# A minibinder for a thioredoxin fold protein from Haloferacales

The binder covered a surface of loops, helical turns and a short stretch of strand on its target, a thioredoxin fold domain-containing protein from Haloferacales. This surface presented tryptophan, proline, valine and arginine side chains among exposed backbone groups.

Target sequence: MTVRLLDFYADWCGPCKTQDPILEEVKEAFGDAFELQKVNVDEEQDVANQYQVRSLPTLIVENDDGVVDRFVGVTQKGDIEAALTEAGA

Starting minibinder sequence: GKPLTKEDYMYESRKVYIEQARTDPDLREIYRDMLQEYIRYFERKGKVEAAREMREAFDEVMAIQ

This is the structural model for those sequences.
Amino acid sequence: MTVRLLDFYADWCGPCKTQDPILEEVKEAFGDAFELQKVNVDEEQDVANQYQVRSLPTLIVENDDGVVDRFVGVTQKGDIEAALTEAGA
Amino acid sequence: GKPLTKEDYMYESRKVYIEQARTDPDLREIYRDMLQEYIRYFERKGKVEAAREMREAFDEVMAIQ
């Protein structure tokens, strides 16, 4: 099972910067159990549209079966880690 | 549909910022500061109605408690 966390952000999005250290903690805890994919919505508009992202930051957890969870706004470590575990990480 | 612009994201994100500021006091200050930047942005662009809506969101965050 391939587990991915998609982090939708923009360079002008201050709260997205608040999300970054939280994601670093999650990556330290889970290691290679998931792939972190950062998606700059100004550069990858098609991807943001594909996932119907309308606000920033937005996190999407998915695996081979599809989207498992979606979080809008700054999201805390516990919720992210629960979603990664649910996805198979 | 069309890809969202920077202004579209700013407009839609204000709703999320208000809601999260109600449940997380630590985020209130962050979102207050960002909404103030959004007010300035729309004022510089001459977008009076958008600036007013950002001010309303700013005021909502400031009224929490």

The binder's N-terminal loop lay against target Gln45 and Arg54, its first helix ran from target Trp12 to Val72, and its second helix covered target Gly14, Pro15 and Thr18. Each variant was compared with the template, meaning the best design up to that point. All structures and shifts in binding described here were computed, and none was measured.

## The N-terminal loop and first helix

Changing binder leucine 4 to tyrosine was predicted to be affinity-neutral. Both residues rested against target Arg54 from the N-terminal loop, although the salt bridge between binder Glu12 and that arginine disappeared. An aromatic ring can lie along an arginine side chain, which may have offset the loss. The starting design remained the template.

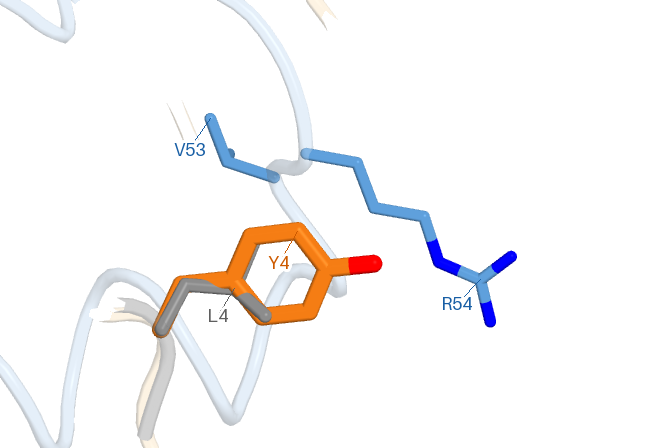
Binder leucine 4 (gray) to tyrosine (orange), with target Val53 and Arg54 (blue). These views use one predicted model apiece and draw its polar contacts as dashes; only those that persist from model to model count as bonds in the text.

The paired changes of binder tyrosine 9 to arginine and aspartate 24 to asparagine greatly reduced predicted affinity. Tyr9, in the first helix, had nestled among target Trp12, Val41 and Val53 through Leu56. Arginine formed hydrogen bonds to target Asn49 and the Val53 backbone but gave up Ser55 and Leu56. In the loop after that helix, Asn24 only grazed target Gln76, to which aspartate had been hydrogen bonded. A charge in the largely nonpolar site of Tyr9 was a plausible cost, though neither change was tested alone.

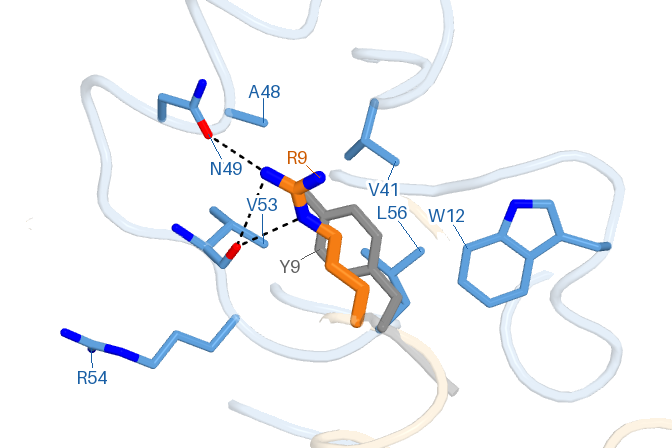
Binder tyrosine 9 to arginine, with target Trp12, Val41, Asn49, Val53, Arg54 and Leu56.

With binder valine 16 changed to glutamine and aspartate 24 to asparagine, the modelled hold on the target was looser than the template's. Position 16, in the first helix, still touched target Val72, while position 24 lost its hydrogen bond to target Gln76. A polar amide may have been a poorer partner for the target's valine, but the two effects could not be separated.

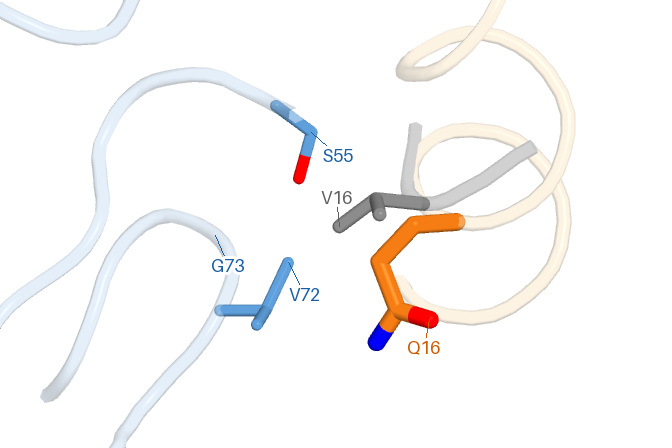
Binder valine 16 to glutamine, with target Ser55, Val72 and Gly73.

The variant combining binder tyrosine 9 to phenylalanine with valine 16 to leucine was predicted to bind far worse than the template. Phenylalanine kept the neighbours of tyrosine, and leucine reached target Gly73 as well as Val72, while binder Asp24 lost its bond to target Gln76. These modest differences did not explain so large a decline. Either the missing hydroxyl or the added bulk at position 16 could have mattered.

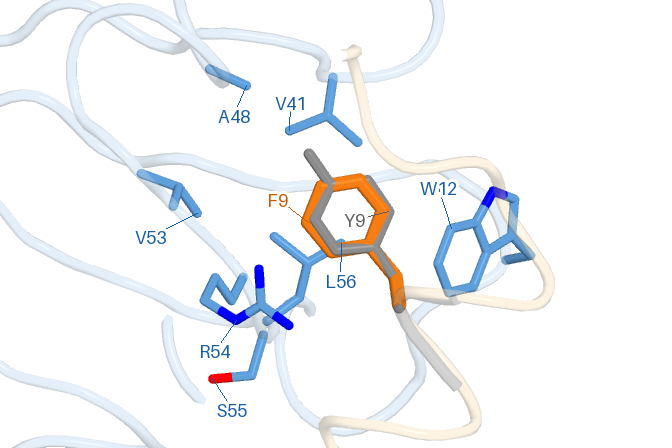
Binder tyrosine 9 to phenylalanine, with target Trp12, Val41 and Val53 through Leu56.

## Around target Pro15 and Val74

Changing binder aspartate 24 to histidine and methionine 34 to histidine was computed to be affinity-neutral. His34, in the second helix, covered target Gly14 and Pro15 as methionine had, whereas His24 made no lasting contact. The lost hydrogen bond to target Gln76 therefore seemed dispensable, unless His34 compensated for it. Neither change was kept.

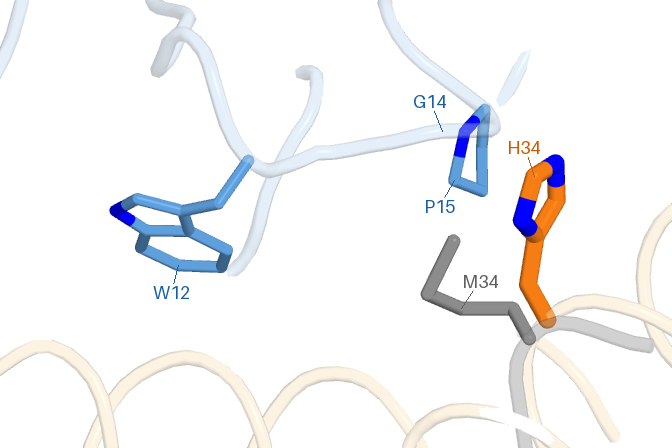
Binder methionine 34 to histidine, with target Trp12, Gly14 and Pro15.

The change of binder glutamine 20 to leucine sharply reduced predicted affinity. From the first helix, glutamine had lain against target Gly73 and hydrogen bonded to the Val74 backbone. Leucine, whose side chain cannot make such a bond, merely brushed target Val72 and Gly73. Binder Ser13 and Tyr17 also lost their packing against target Ser55 and Pro15, respectively, and binder Asp24 its bond to Gln76, suggesting that the amide had helped to seat the whole helix.

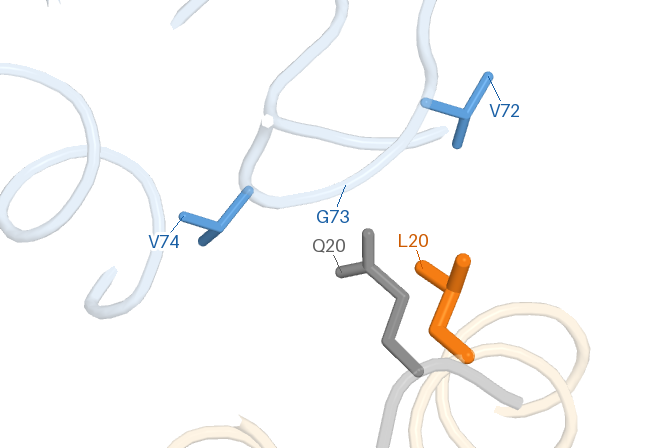
Binder glutamine 20 to leucine, with target Val72, Gly73 and Val74.

Judged against the template, changing binder methionine 34 to asparagine gave a firmer predicted hold. Methionine had simply rested on target Gly14 and Pro15. Asparagine preserved the proline contact and hydrogen bonded to the Gly14 backbone. Glycine leaves its backbone accessible, which probably suited a short polar partner. This variant became the template.

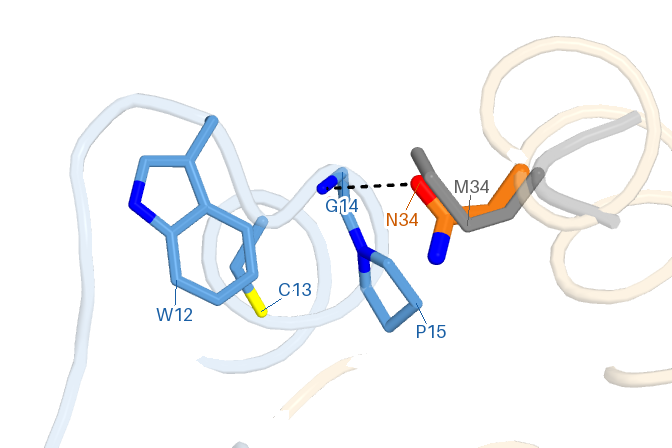
Binder methionine 34 to asparagine, with target Trp12, Cys13, Gly14 and Pro15.

Relative to this template, the variant with binder leucine 4 changed to serine and tyrosine 17 to tryptophan was expected to bind far worse. Serine left target Arg54 and only skimmed Val53, and binder Glu12 lost its salt bridge. Trp17, in the first helix, retained the tyrosine's contact with target Pro15 and a hydrogen bond to the Leu56 backbone. Lost packing in the loop or strain from the larger ring could have been responsible.

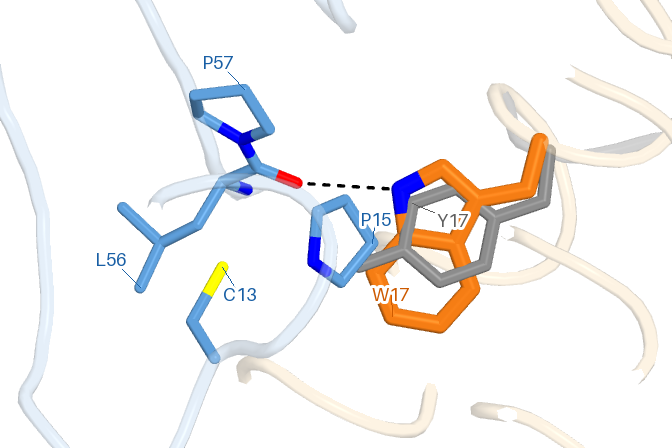
Binder tyrosine 17 to tryptophan, with target Cys13, Pro15, Leu56 and Pro57.

## Target Trp12, the Arg54 loop and the supporting helix

Changing binder lysine 6 to leucine was predicted to be affinity-reducing. Both side chains reached from the first helix to target Trp12, so the contacts offered no clear explanation. Lysine can place its positive charge near an aromatic face, an attraction that leucine would have forfeited.

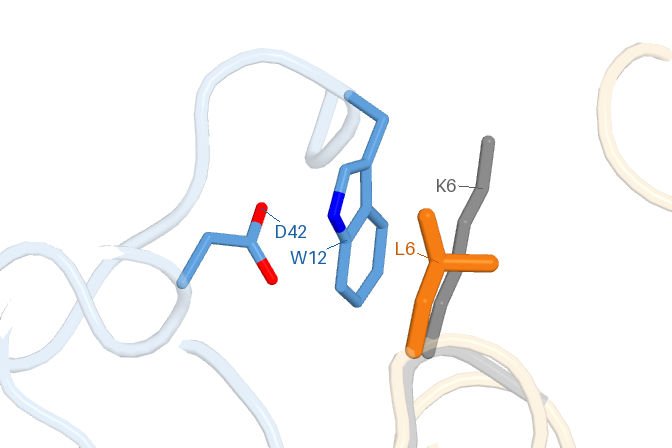
Binder lysine 6 to leucine, with target Trp12 and Asp42.

The change of binder valine 61 to leucine was neutral with respect to computed affinity and was not retained. This position, in the third helix, had no persistent contact with the target in either form. Binder Asp24 lost its hydrogen bond to target Gln76, a further indication that this bond contributed little.

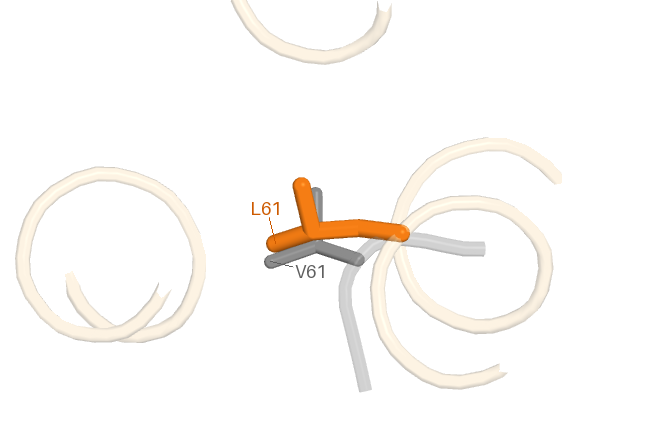
Binder valine 61 to leucine, with no target residue near enough to be drawn.

When binder leucine 4 was changed to tryptophan, the modelled hold became much looser than the template's. Tryptophan still lay against target Arg54, and the salt bridge from binder Glu12 was lost. Tyrosine had broken the same bridge without a penalty in the earlier template, so that loss alone was an insufficient explanation. The larger indole may have been harder to accommodate.

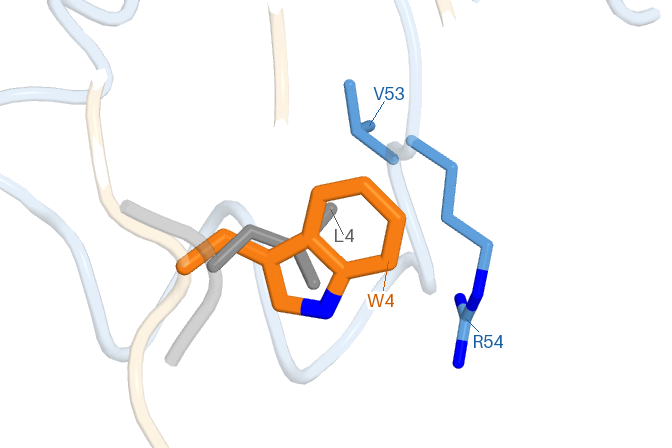
Binder leucine 4 to tryptophan, with target Val53 and Arg54.

The variant changing binder serine 13 to histidine was predicted to bind far worse than the template. Like serine, histidine touched target Ser55 and bonded to the Leu56 backbone, and it added packing against Trp12 and Leu56. However, binder Tyr17, Tyr31 and Asn34 lost their hydrogen bonds to the target backbone at Leu56, Val74 and Gly14, respectively. A ring in the middle of the first helix probably wedged the surfaces apart, gaining local contact at the expense of the wider fit.

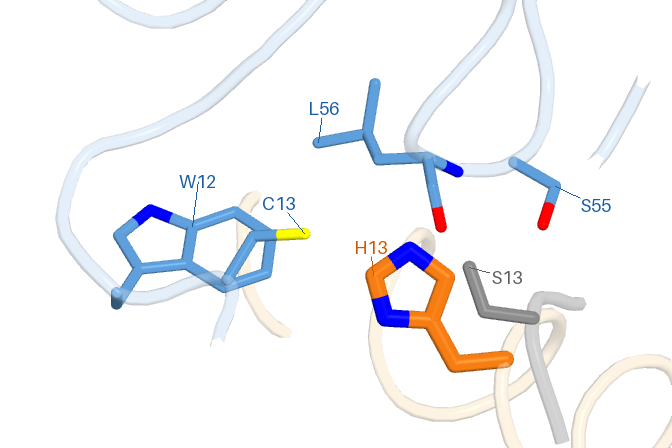
Binder serine 13 to histidine, with target Trp12, Cys13, Ser55 and Leu56.

## The margins of the interface

Changing binder isoleucine 30 to glutamate was computed to be affinity-neutral. Isoleucine, in the second helix, had leaned on target Pro15 and Thr18, whereas glutamate hydrogen bonded to Thr18. The polar contact apparently balanced the lost packing, and the template was unchanged.

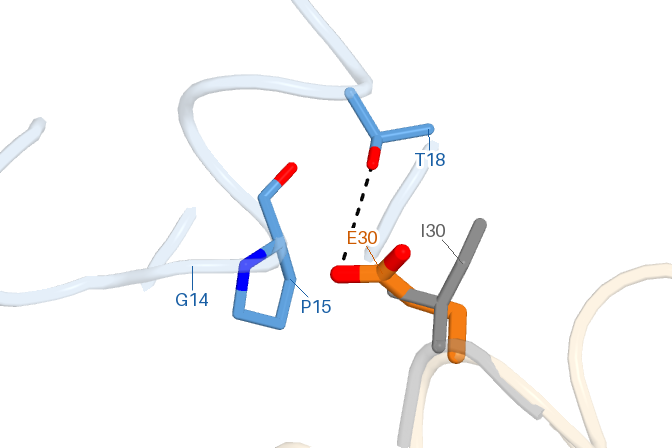
Binder isoleucine 30 to glutamate, with target Gly14, Pro15 and Thr18.

Together, the changes of binder proline 3 to lysine and valine 16 to glutamate greatly reduced predicted affinity. Position 3 still met target Gln45 and position 16 still met target Val72, leaving the cause unresolved. Placing a carboxylate against valine may have been costly, as may the loss of proline's rigidity in the loop.

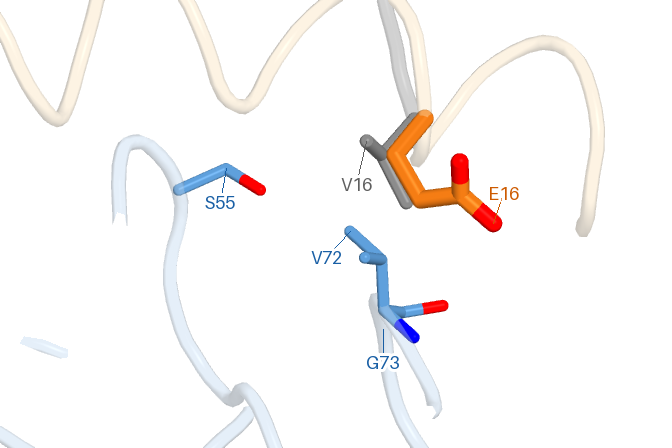
Binder valine 16 to glutamate, with target Ser55, Val72 and Gly73.

With binder proline 3 changed to tyrosine and isoleucine 30 to valine, the predicted hold was firmer than the template's. Tyrosine extended the loop's contact from target Gln45 to Asp46 and Asn49, although the backbone of binder Gly1 lost a hydrogen bond to Asn49. Valine kept isoleucine's contacts with target Pro15 and Thr18. The ring's broader coverage was a plausible source of the gain, but its contribution was not isolated. Both changes entered the template.

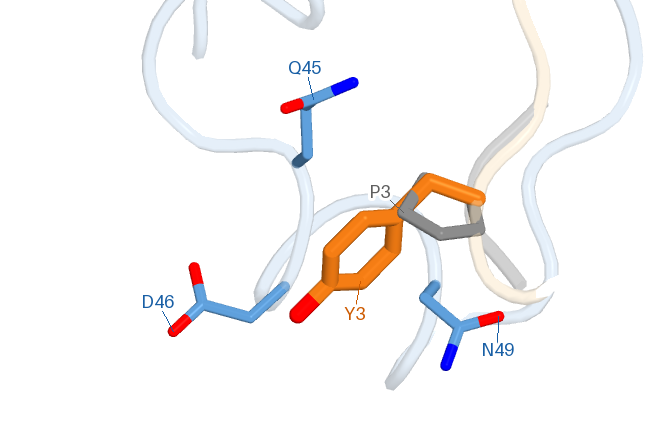
Binder proline 3 to tyrosine, with target Gln45, Asp46 and Asn49.

The variant changing binder lysine 2 to leucine was expected to bind about as well as the template. Lysine had made only glancing contact with target Asn49, and leucine made none that persisted, consistent with a loop position that mattered little. Lysine was retained.

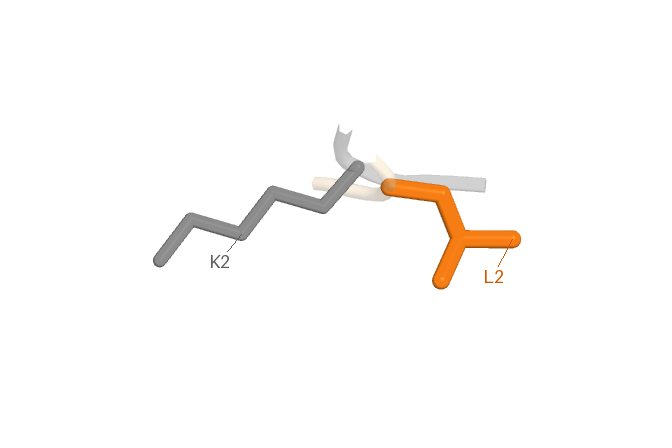
Binder lysine 2 to leucine, with no target residue near enough to be drawn.

Changing binder arginine 14 to alanine was predicted to be affinity-enhancing. Neither residue engaged the target steadily from this position in the first helix, so the effect was presumably indirect. Binder Asn34 gained packing against target Gly14, binder Val30 left target Pro15, and binder Gln20 lost its contacts with target Gly73 and the Val74 backbone. These shifts suggested a resettling of the helices but did not explain the gain. The change was carried forward.

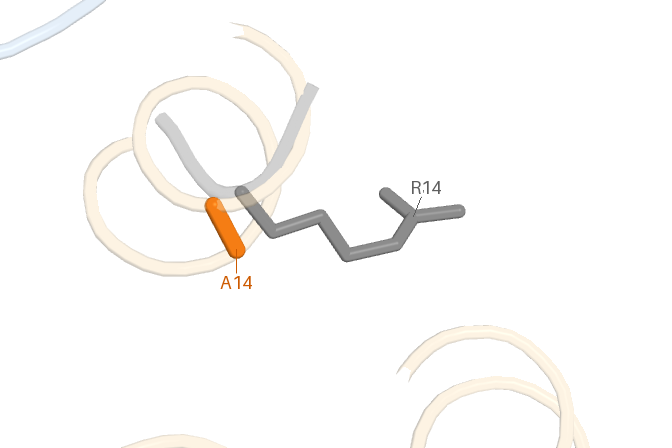
Binder arginine 14 to alanine, with no target residue near enough to be drawn.

## The interface as a whole

The best design combined proline 3 to tyrosine, arginine 14 to alanine, isoleucine 30 to valine and methionine 34 to asparagine. It was predicted to bind far better than the starting design, and its interface was modelled with confidence.

Final sequence: GKYLTKEDYMYESAKVYIEQARTDPDLREVYRDNLQEYIRYFERKGKVEAAREMREAFDEVMAIQ

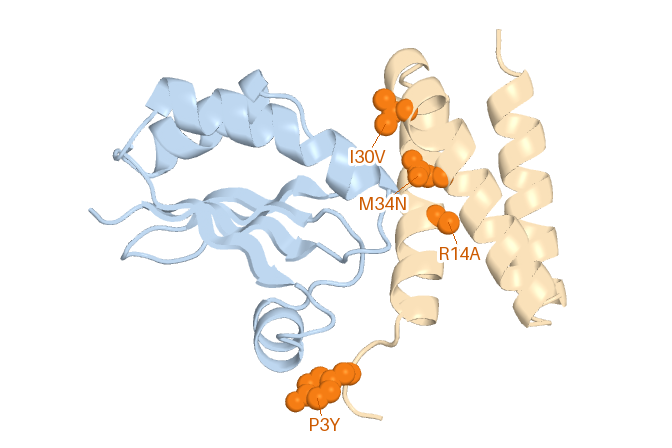
The whole final complex, with the target in pale blue, the binder in pale orange and the side chains that differ from the start as orange spheres.

In this model, binder Gln20 hydrogen bonded to the target backbone at Val72, so it still had a polar role that leucine could not fill. Binder Tyr3 bonded to target Asp46, and binder Tyr38 joined Lys6, Tyr9 and Met10 around target Trp12. Binder Asn34 lay against target Gly14 and Pro15, although its earlier hydrogen bond was no longer evident.

The predictions favored a binder that surrounded target Trp12 and supplied hydrogen bonds to exposed target backbone. On the binder, this meant lysine at position 6, tyrosine at 9, a small polar residue at 13, glutamine at 20 and a short amide at 34. Binder Tyr17 and Tyr31 bonded to the target backbone at Leu56 and Val74, though neither was varied alone. Toward the margins, the favored design had leucine at 4 against target Arg54, valine at 16 against target Val72, tyrosine at 3 together with valine at 30, and alanine at 14 away from direct contact.

The predictions disfavored tryptophan at binder position 4, histidine at 13, and leucine at 6 or 20. Every variant that replaced binder Tyr9 or Val16 also fared worse, although always in company with another change. Overall, they favored side chains that preserved the fit of their neighbours over those that merely added bulk or hydrophobicity.